# Fitting a nanobody to an anti-sigma factor antagonist

A surface that mixes hydrocarbon with polar groups sets a binder two tasks at once: it must cover the greasy side chains closely, and it must replace the water it strips from the polar ones. The site considered here, on an anti-sigma factor antagonist, was such a surface, with leucine, valine and isoleucine lying among serines and arginines. Nothing was tested at the bench, so all structures and binding effects below are computed predictions.

Target sequence: MAETEGAAVPERLLITRTTTGDGVSLVVLAGEVDLDGSGRLREVLLASVESAPGTVVDFGEVGFLDSSGINVLISAHRAAESRGVWFRLAAPRDAVERVLRLVGVDALIPCYPSVERALTA

Starting nanobody (VHH): QVQLVESGGGLVQPGGRLRLSCAASGFTFPIQAAQWYRQSPGTERELVAAINIERGETDYGDSVKGRFTISRDNAKTTVYLEMNSLKPEDTATYYCSAFINQQFYWGRGTQVTVSS

The predicted pose of the binder on its target:
Amino acid sequence: MAETEGAAVPERLLITRTTTGDGVSLVVLAGEVDLDGSGRLREVLLASVESAPGTVVDFGEVGFLDSSGINVLISAHRAAESRGVWFRLAAPRDAVERVLRLVGVDALIPCYPSVERALTA
Amino acid sequence: QVQLVESGGGLVQPGGRLRLSCAASGFTFPIQAAQWYRQSPGTERELVAAINIERGETDYGDSVKGRFTISRDNAKTTVYLEMNSLKPEDTATYYCSAFINQQFYWGRGTQVTVSS
Repeated sequence: MAETEGAAVPERLLITRTTTGDGVSLVVLAGEVDLDGSGRLREVLLASVESAPGTVVDFGEVGFLDSSGINVLISAHRAAESRGVWFRLAAPRDAVERVLRLVGVDALIPCYPSVERALTA
Repeated sequence: QVQLVESGGGLVQPGGRLRLSCAASGFTFPIQAAQWYRQSPGTERELVAAINIERGETDYGDSVKGRFTISRDNAKTTVYLEMNSLKPEDTATYYCSAFINQQFYWGRGTQVTVSS
């Protein structure tokens, strides 16, 4: 039975979660944050919010962010508020920074120009 | 239940124009911000235009600057995309997304095909 080859699709979003010495969760993203990656990102961010006193999401290697990705960030921020922990964005590049600013998310979720700034805020 | 419905797509010749609409219903809050995205088969979804209605700010993808205009009605329940000087490269499914009461919603998309 012939089946379609090419089922191996490169991951468009890489997610790495590490913990700092202070117990803060650092979630490093690379690639594109859209519908395809939103489910995985949601799971990681909610787990981080549940297990750490604070979360930093590093956008330094993110080239694209759409409304699906933004919904995930808003959901994680709400979960953090509910649990009394903090949630911060860091290092968005020009295109991602513009989207966050234009939709007003930068006024809703604290956003910093670097991971170092987000960790020490 | 909030619903977004895009309309106005179709087949048009190169150099032509179309006006897309994105109508929102089922909510008591105005649209605060909105975006148009597009996607062709086998490609990644890309931002075409965005508007922050509260601040009156707009932004456009580089490939459409000067040709496309995003706007909205006075009631803030419909967002438009005026597309001029259309090119074959503009062929795609166009999706509306709108920020309403702290959440983005998506429409189902409308097809635009630019071909002779």

Residues are numbered sequentially along each chain, without an antibody numbering scheme. Every swap was made in the binder, and each mutant was built from and compared with the current lead, initially the starting nanobody.

## 1. Glu57Gln/Phe104Ile

Binding after Glu57Gln/Phe104Ile was predicted to be much weaker. In the lead, CDR2's Glu57 only grazed target Leu102, whereas CDR3's Phe104 rested against target Ser67, Ile70 and Val103 and hydrogen-bonded to Asn71 through its backbone. The mutant could not be placed reliably on the target. Losing the ring was a plausible cause, but the swaps were not separated.

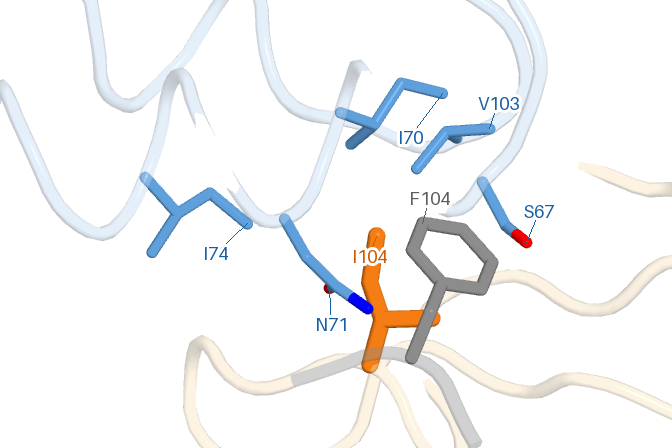
Phe104Ile near target Ser67, Ile70, Asn71, Ile74 and Val103, with the old side chain gray, the new one orange and target residues blue. Here and below, any dashes link polar atoms that lie close in one sampled model; some don't hold up in repeat predictions, and the text doesn't count them.

## 2. Phe104Trp

For Phe104Trp, the prediction was that binding deteriorated sharply. Tryptophan preserved the aromatic character, yet no dependable complex emerged. Its fused rings may have been too large for the space among target Ser67, Ile70 and Val103.

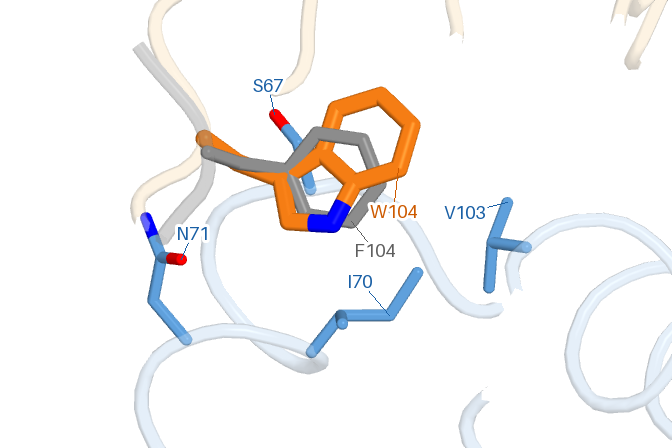
Phe104Trp beside target Ser67, Ile70, Asn71 and Val103.

## 3. Phe99Met

Modelled binding after Phe99Met was better than that of the current lead. In CDR3, Phe99 had leaned on target Ile74; methionine only brushed Ile74 and Val103, and binder Gln102 lost its backbone hydrogen bond to target Arg78. These contacts did not explain the gain, though a flexible chain may have been easier to accommodate than a rigid ring. This mutant became the lead.

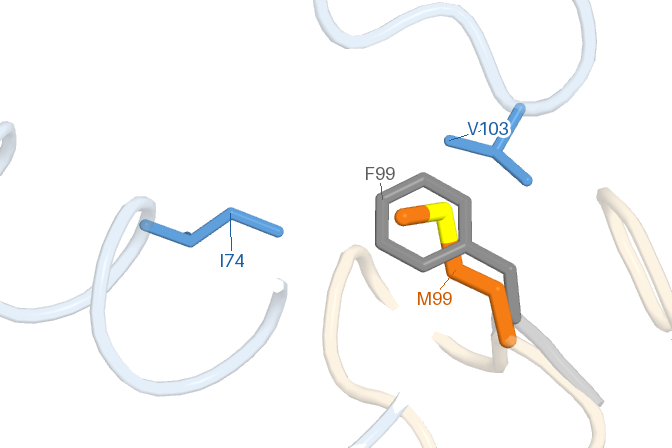
Phe99Met with target Ile74 and Val103.

## 4. Gln35Phe/Phe104Asn

Against the target, the Gln35Phe/Phe104Asn form was computed to perform far worse than the current lead, and its position was unresolved. Gln35 in CDR1 had hydrogen-bonded to target Ser67, which a phenyl ring cannot do, while asparagine at 104 took hydrocarbon away from target Ile70 and Val103. Either mismatch could have contributed.

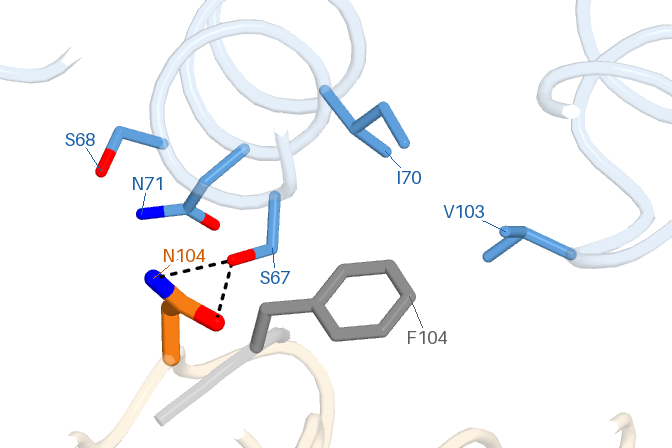
Phe104Asn among target Ser67, Ser68, Ile70, Asn71 and Val103.

## 5. Ala50Lys/Asn52His

With Ala50Lys/Asn52His, affinity was expected to fall steeply. Both original CDR2 residues had lain against target Leu102, and Asn52 also hydrogen-bonded to its backbone. The mutant had no trustworthy binding geometry. Lysine may have forced a long, charged chain against the leucine, or histidine may have spoiled the hydrogen bond.

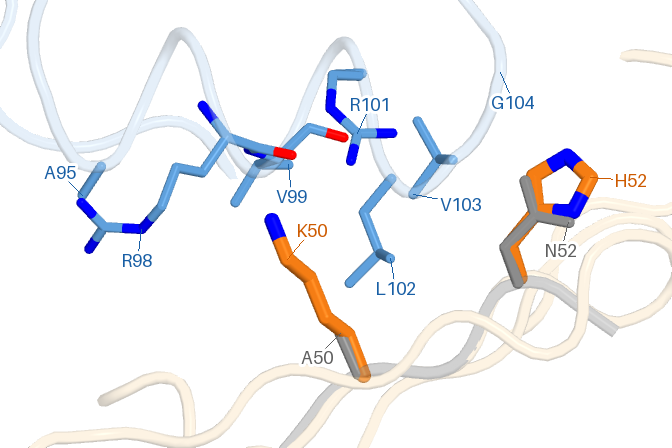
Ala50Lys/Asn52His laid onto the earlier design's pose, with target Ala95, Arg98, Val99, Arg101, Leu102, Val103 and Gly104.

## 6. Phe104Tyr

Mutant Phe104Tyr behaved in the model as a poorer binder. Tyrosine kept phenylalanine's packing and its backbone bond to target Asn71. Elsewhere, binder Tyr37 gained a hydrogen bond to target Ser67, and binder Gln102 held target Arg78 through its backbone instead of its side chain. The contacts offered no clear cause, although the added hydroxyl may have been costly to remove from water.

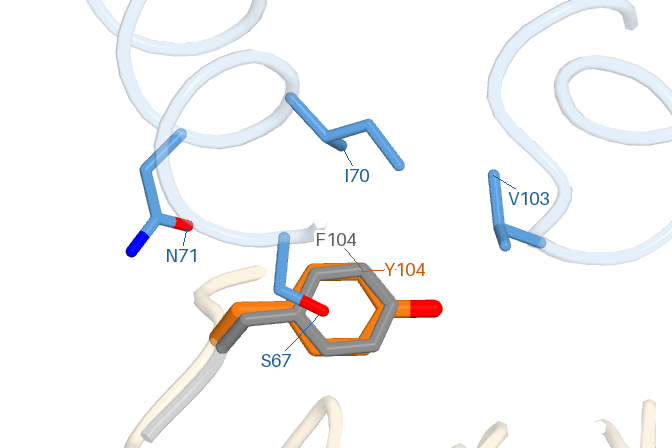
Phe104Tyr next to target Ser67, Ile70, Asn71 and Val103.

## 7. Gln102Glu/Gln103Asn

Binding after Gln102Glu/Gln103Asn was predicted to be weaker. At binder position 102 in CDR3, a salt bridge and a backbone hydrogen bond to target Arg78 replaced glutamine's side-chain bond. The neighboring Asn103 made only glancing contact, as Gln103 had. An exposed ion pair competes with water and may have been worth little, but the shortening at 103 could also have caused the loss.

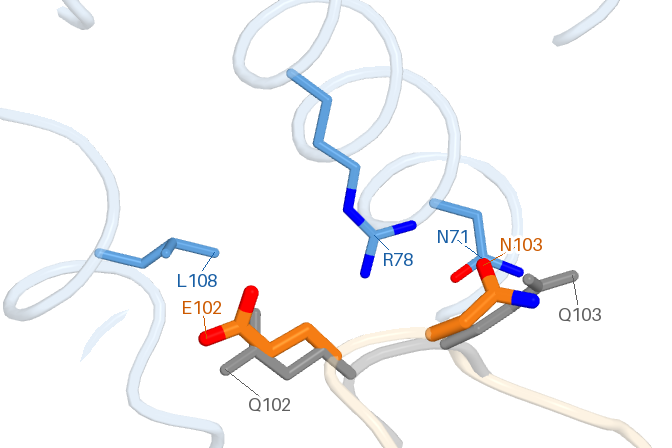
Gln102Glu/Gln103Asn with target Asn71, Arg78 and Leu108.

## 8. Phe104Asn

For Phe104Asn alone, computed binding deteriorated greatly. The small amide merely skimmed target Ser67, Ile70, Asn71 and Ile74, losing the ring's packing and the backbone bond to Asn71. New contacts, including binder Met99 against target Ile74, did not compensate. Position 104 apparently needed a substantial nonpolar surface.

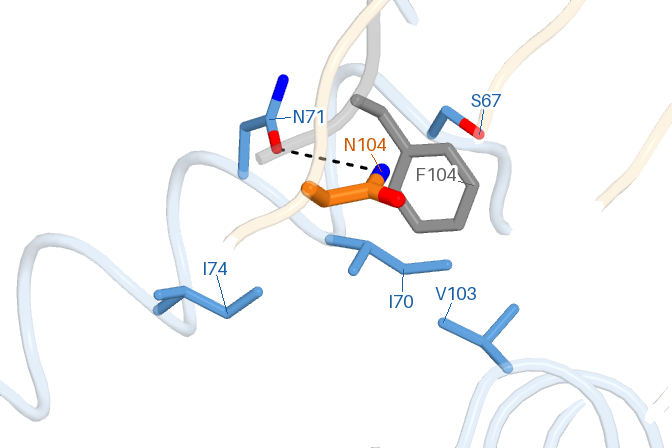
Phe104Asn near target Ser67, Ile70, Asn71, Ile74 and Val103.

## 9. Ser97Thr/Phe104Ile

Predicted binding after Ser97Thr/Phe104Ile was far worse than that of the current lead. Isoleucine sat against target Ile70, Asn71, Ile74 and Val103, but gave up the packing on Ser67 and the backbone bond to Asn71. In CDR3, Thr97 lost serine's hydrogen bond to target Ser67, and framework Tyr37 came away from target Phe64, Asp66 and Ser67. Whichever swap was responsible, loosening around Ser67 probably outweighed the new packing.

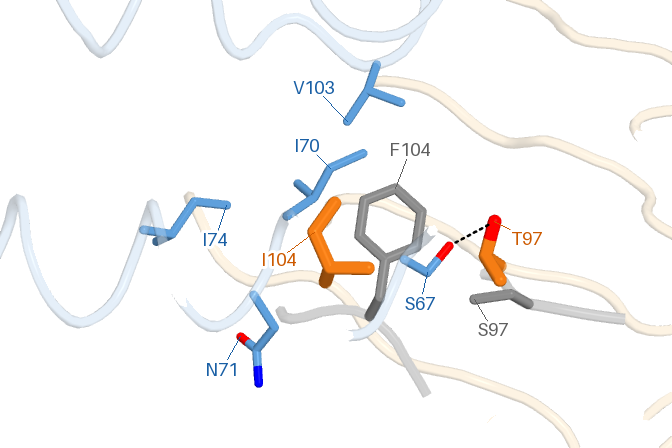
Ser97Thr/Phe104Ile with target Ser67, Ile70, Asn71, Ile74 and Val103.

## 10. Gln103Asn

The Gln103Asn form was expected to perform worse against the target than the current lead. Glutamine had just reached target Asn71; the shorter amide made no lasting contact, and binder Gln102 lost its hydrogen bond to target Arg78. The swap may have acted through the shape of CDR3. It also meant that the loss in mutant 7 could not simply be blamed on glutamate.

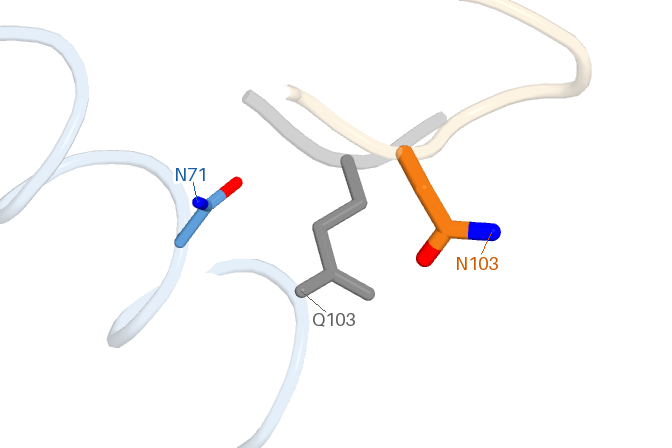
Gln103Asn opposite target Asn71.

## 11. Phe104Trp

With Phe104Trp, now on the Met99 background, affinity was predicted to drop heavily. Again the binder could not be positioned with confidence. Methionine at 99 had seemingly made no room for an indole between target Ser67, Ile70 and Val103.

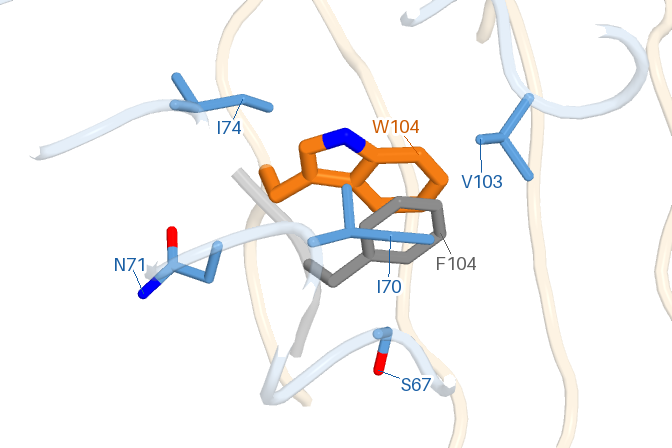
Phe104Trp among target Ser67, Ile70, Asn71, Ile74 and Val103.

## 12. Ala33Leu/Glu57Asp

Mutant Ala33Leu/Glu57Asp was modelled as a severely compromised binder, with no reliable placement. CDR1's Ala33 had fitted against target Val103, and in this lead Glu57 formed a salt bridge with target Arg101. Leucine could have crowded the valine, while the shorter aspartate could have fallen out of reach of the arginine.

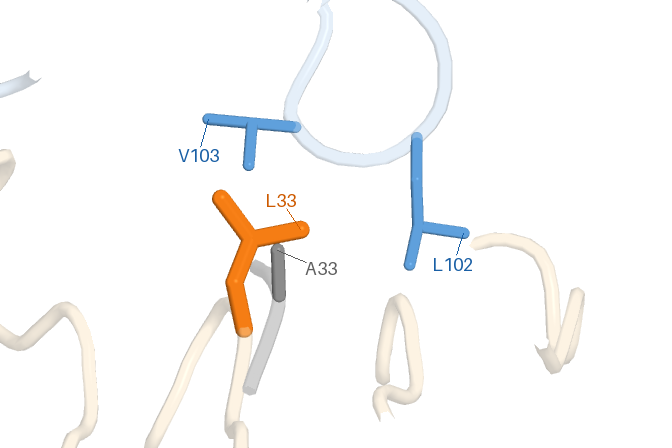
Ala33Leu facing target Leu102 and Val103.

## 13. Glu57Asp

Binding after Glu57Asp alone was predicted to be stronger. Aspartate gave up the salt bridge to target Arg101 and only grazed Leu102. In CDR3, however, binder Asn101 and Gln102 gained backbone hydrogen bonds to target Arg78, and Gln102 lost its side-chain bond there but settled against target Leu108. The benefit may therefore have been indirect. The result also implicated Ala33Leu in the preceding loss. Asp57 joined Met99 in the lead.

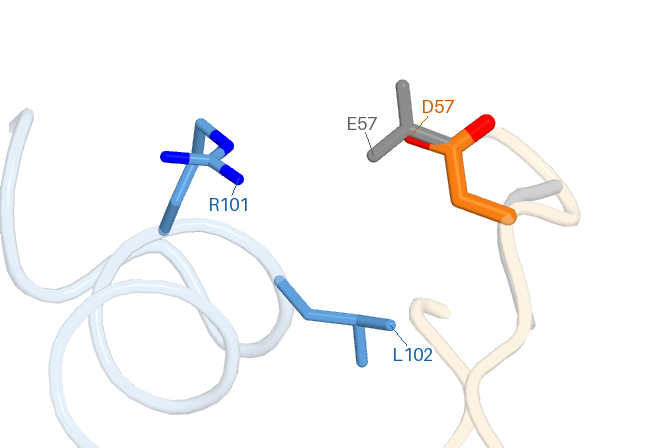
Glu57Asp with target Arg101 and Leu102.

## 14. Asp57Ser

For Asp57Ser, the model indicated that binding deteriorated. Serine touched target Leu102 as lightly as aspartate had, but CDR3 reverted, losing the backbone bonds to target Arg78 and the Leu108 packing while regaining Gln102's side-chain bond. Shortness alone was evidently insufficient at 57; a short, acidic chain may have suited this arginine-rich edge best.

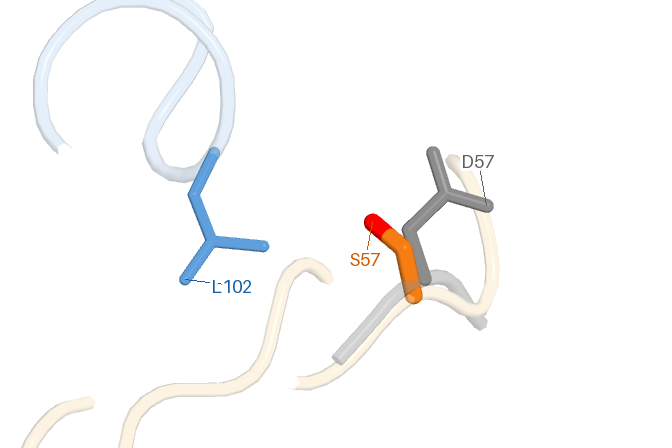
Asp57Ser beside target Leu102.

## 15. Gln102Trp/Phe104Tyr

Computed binding after Gln102Trp/Phe104Tyr was better than that of the current lead. Binder Trp102 gave up glutamine's backbone bond to target Arg78 and spread across target Ile74, Gly104, Val105 and Leu108, a nonpolar patch suited to a broad ring. Binder Tyr104 kept the contacts with target Ser67, Ile70 and Asn71 but left Val103, against which binder Met99 now packed. Binder Arg55 lost its bond to the backbone of target Arg101.

Since tyrosine alone had been unfavorable in an earlier lead, tryptophan was the likelier source of the gain, but it was never tried alone. Both swaps were carried forward.

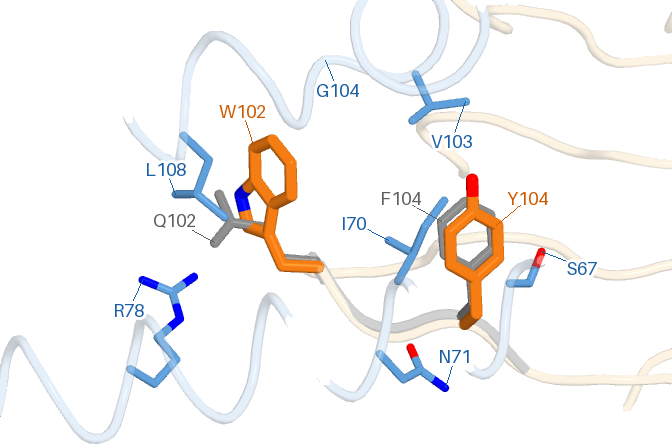
Gln102Trp/Phe104Tyr with target Ser67, Ile70, Asn71, Arg78, Val103, Gly104 and Leu108.

## 16. Ala33Gly

Against the target, the Ala33Gly form was predicted to perform far worse than the current lead, and no convincing complex was found. Glycine removed the methyl group that met target Val103 and may have loosened CDR1. Together with mutant 12, this suggested a tight fit at binder position 33, tolerating neither added bulk nor a gap.

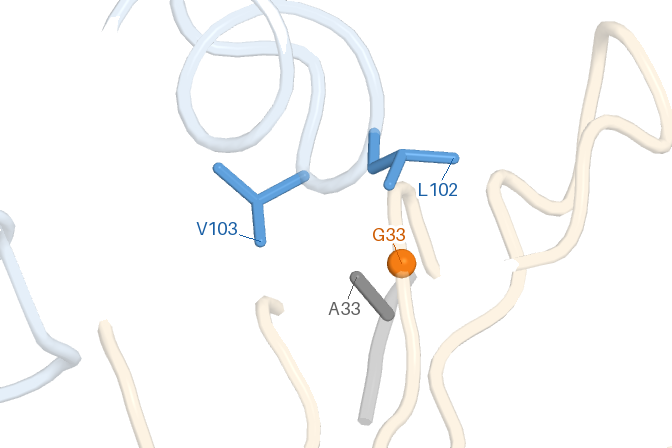
Ala33Gly near target Leu102 and Val103.

## What this target wants from a binder

The best design was mutant 15, carrying Glu57Asp/Phe99Met/Gln102Trp/Phe104Tyr. It was predicted to bind far better than the starting nanobody, with a confidently modelled interface.

Final sequence: QVQLVESGGGLVQPGGRLRLSCAASGFTFPIQAAQWYRQSPGTERELVAAINIERGDTDYGDSVKGRFTISRDNAKTTVYLEMNSLKPEDTATYYCSAMINWQYYWGRGTQVTVSS

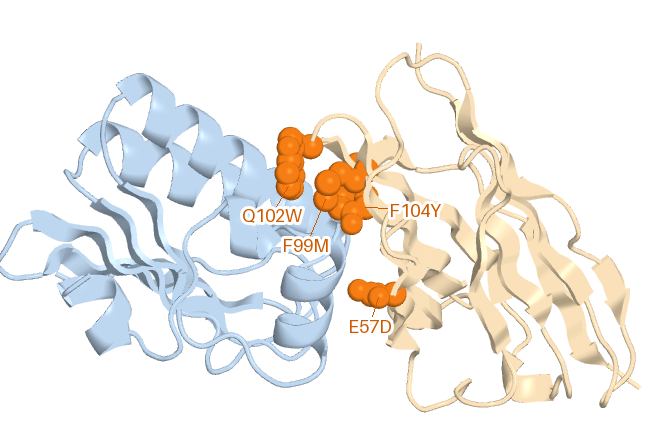
The final complex, with the target pale blue, the binder pale orange and side chains that differ from the start as orange spheres.

The predictions favored keeping the polar network around target Ser67 and Ser68, supplied by binder Gln35, Tyr37, Ser97 and Trp106, with the two aromatics also covering target Asp66. In CDR2, binder Asn52 held target Leu102 and Asp59 paired with target Arg98. These residues persisted in the best design, although none was varied alone.

On the nonpolar surface, the predictions favored a close match of size: alanine at binder 33 and flexible methionine at 99 against target Val103, and a single aromatic ring at binder 104 against target Ser67 and Ile70. Tryptophan at binder 102, accompanied by Tyr104, suited the patch between target Ile74 and Leu108. At the margins, aspartate was preferred at binder 57 and glutamine at 103.

The predictions argued against tryptophan or asparagine at binder 104 and glycine at 33. Isoleucine at 104, leucine at 33 and the bulkier pair at 50 and 52 were also suspect, though seen only in double mutants. Nor did they favor salt bridges for their own sake: one mutant gained a bridge and was predicted to bind less well, while another lost one and improved.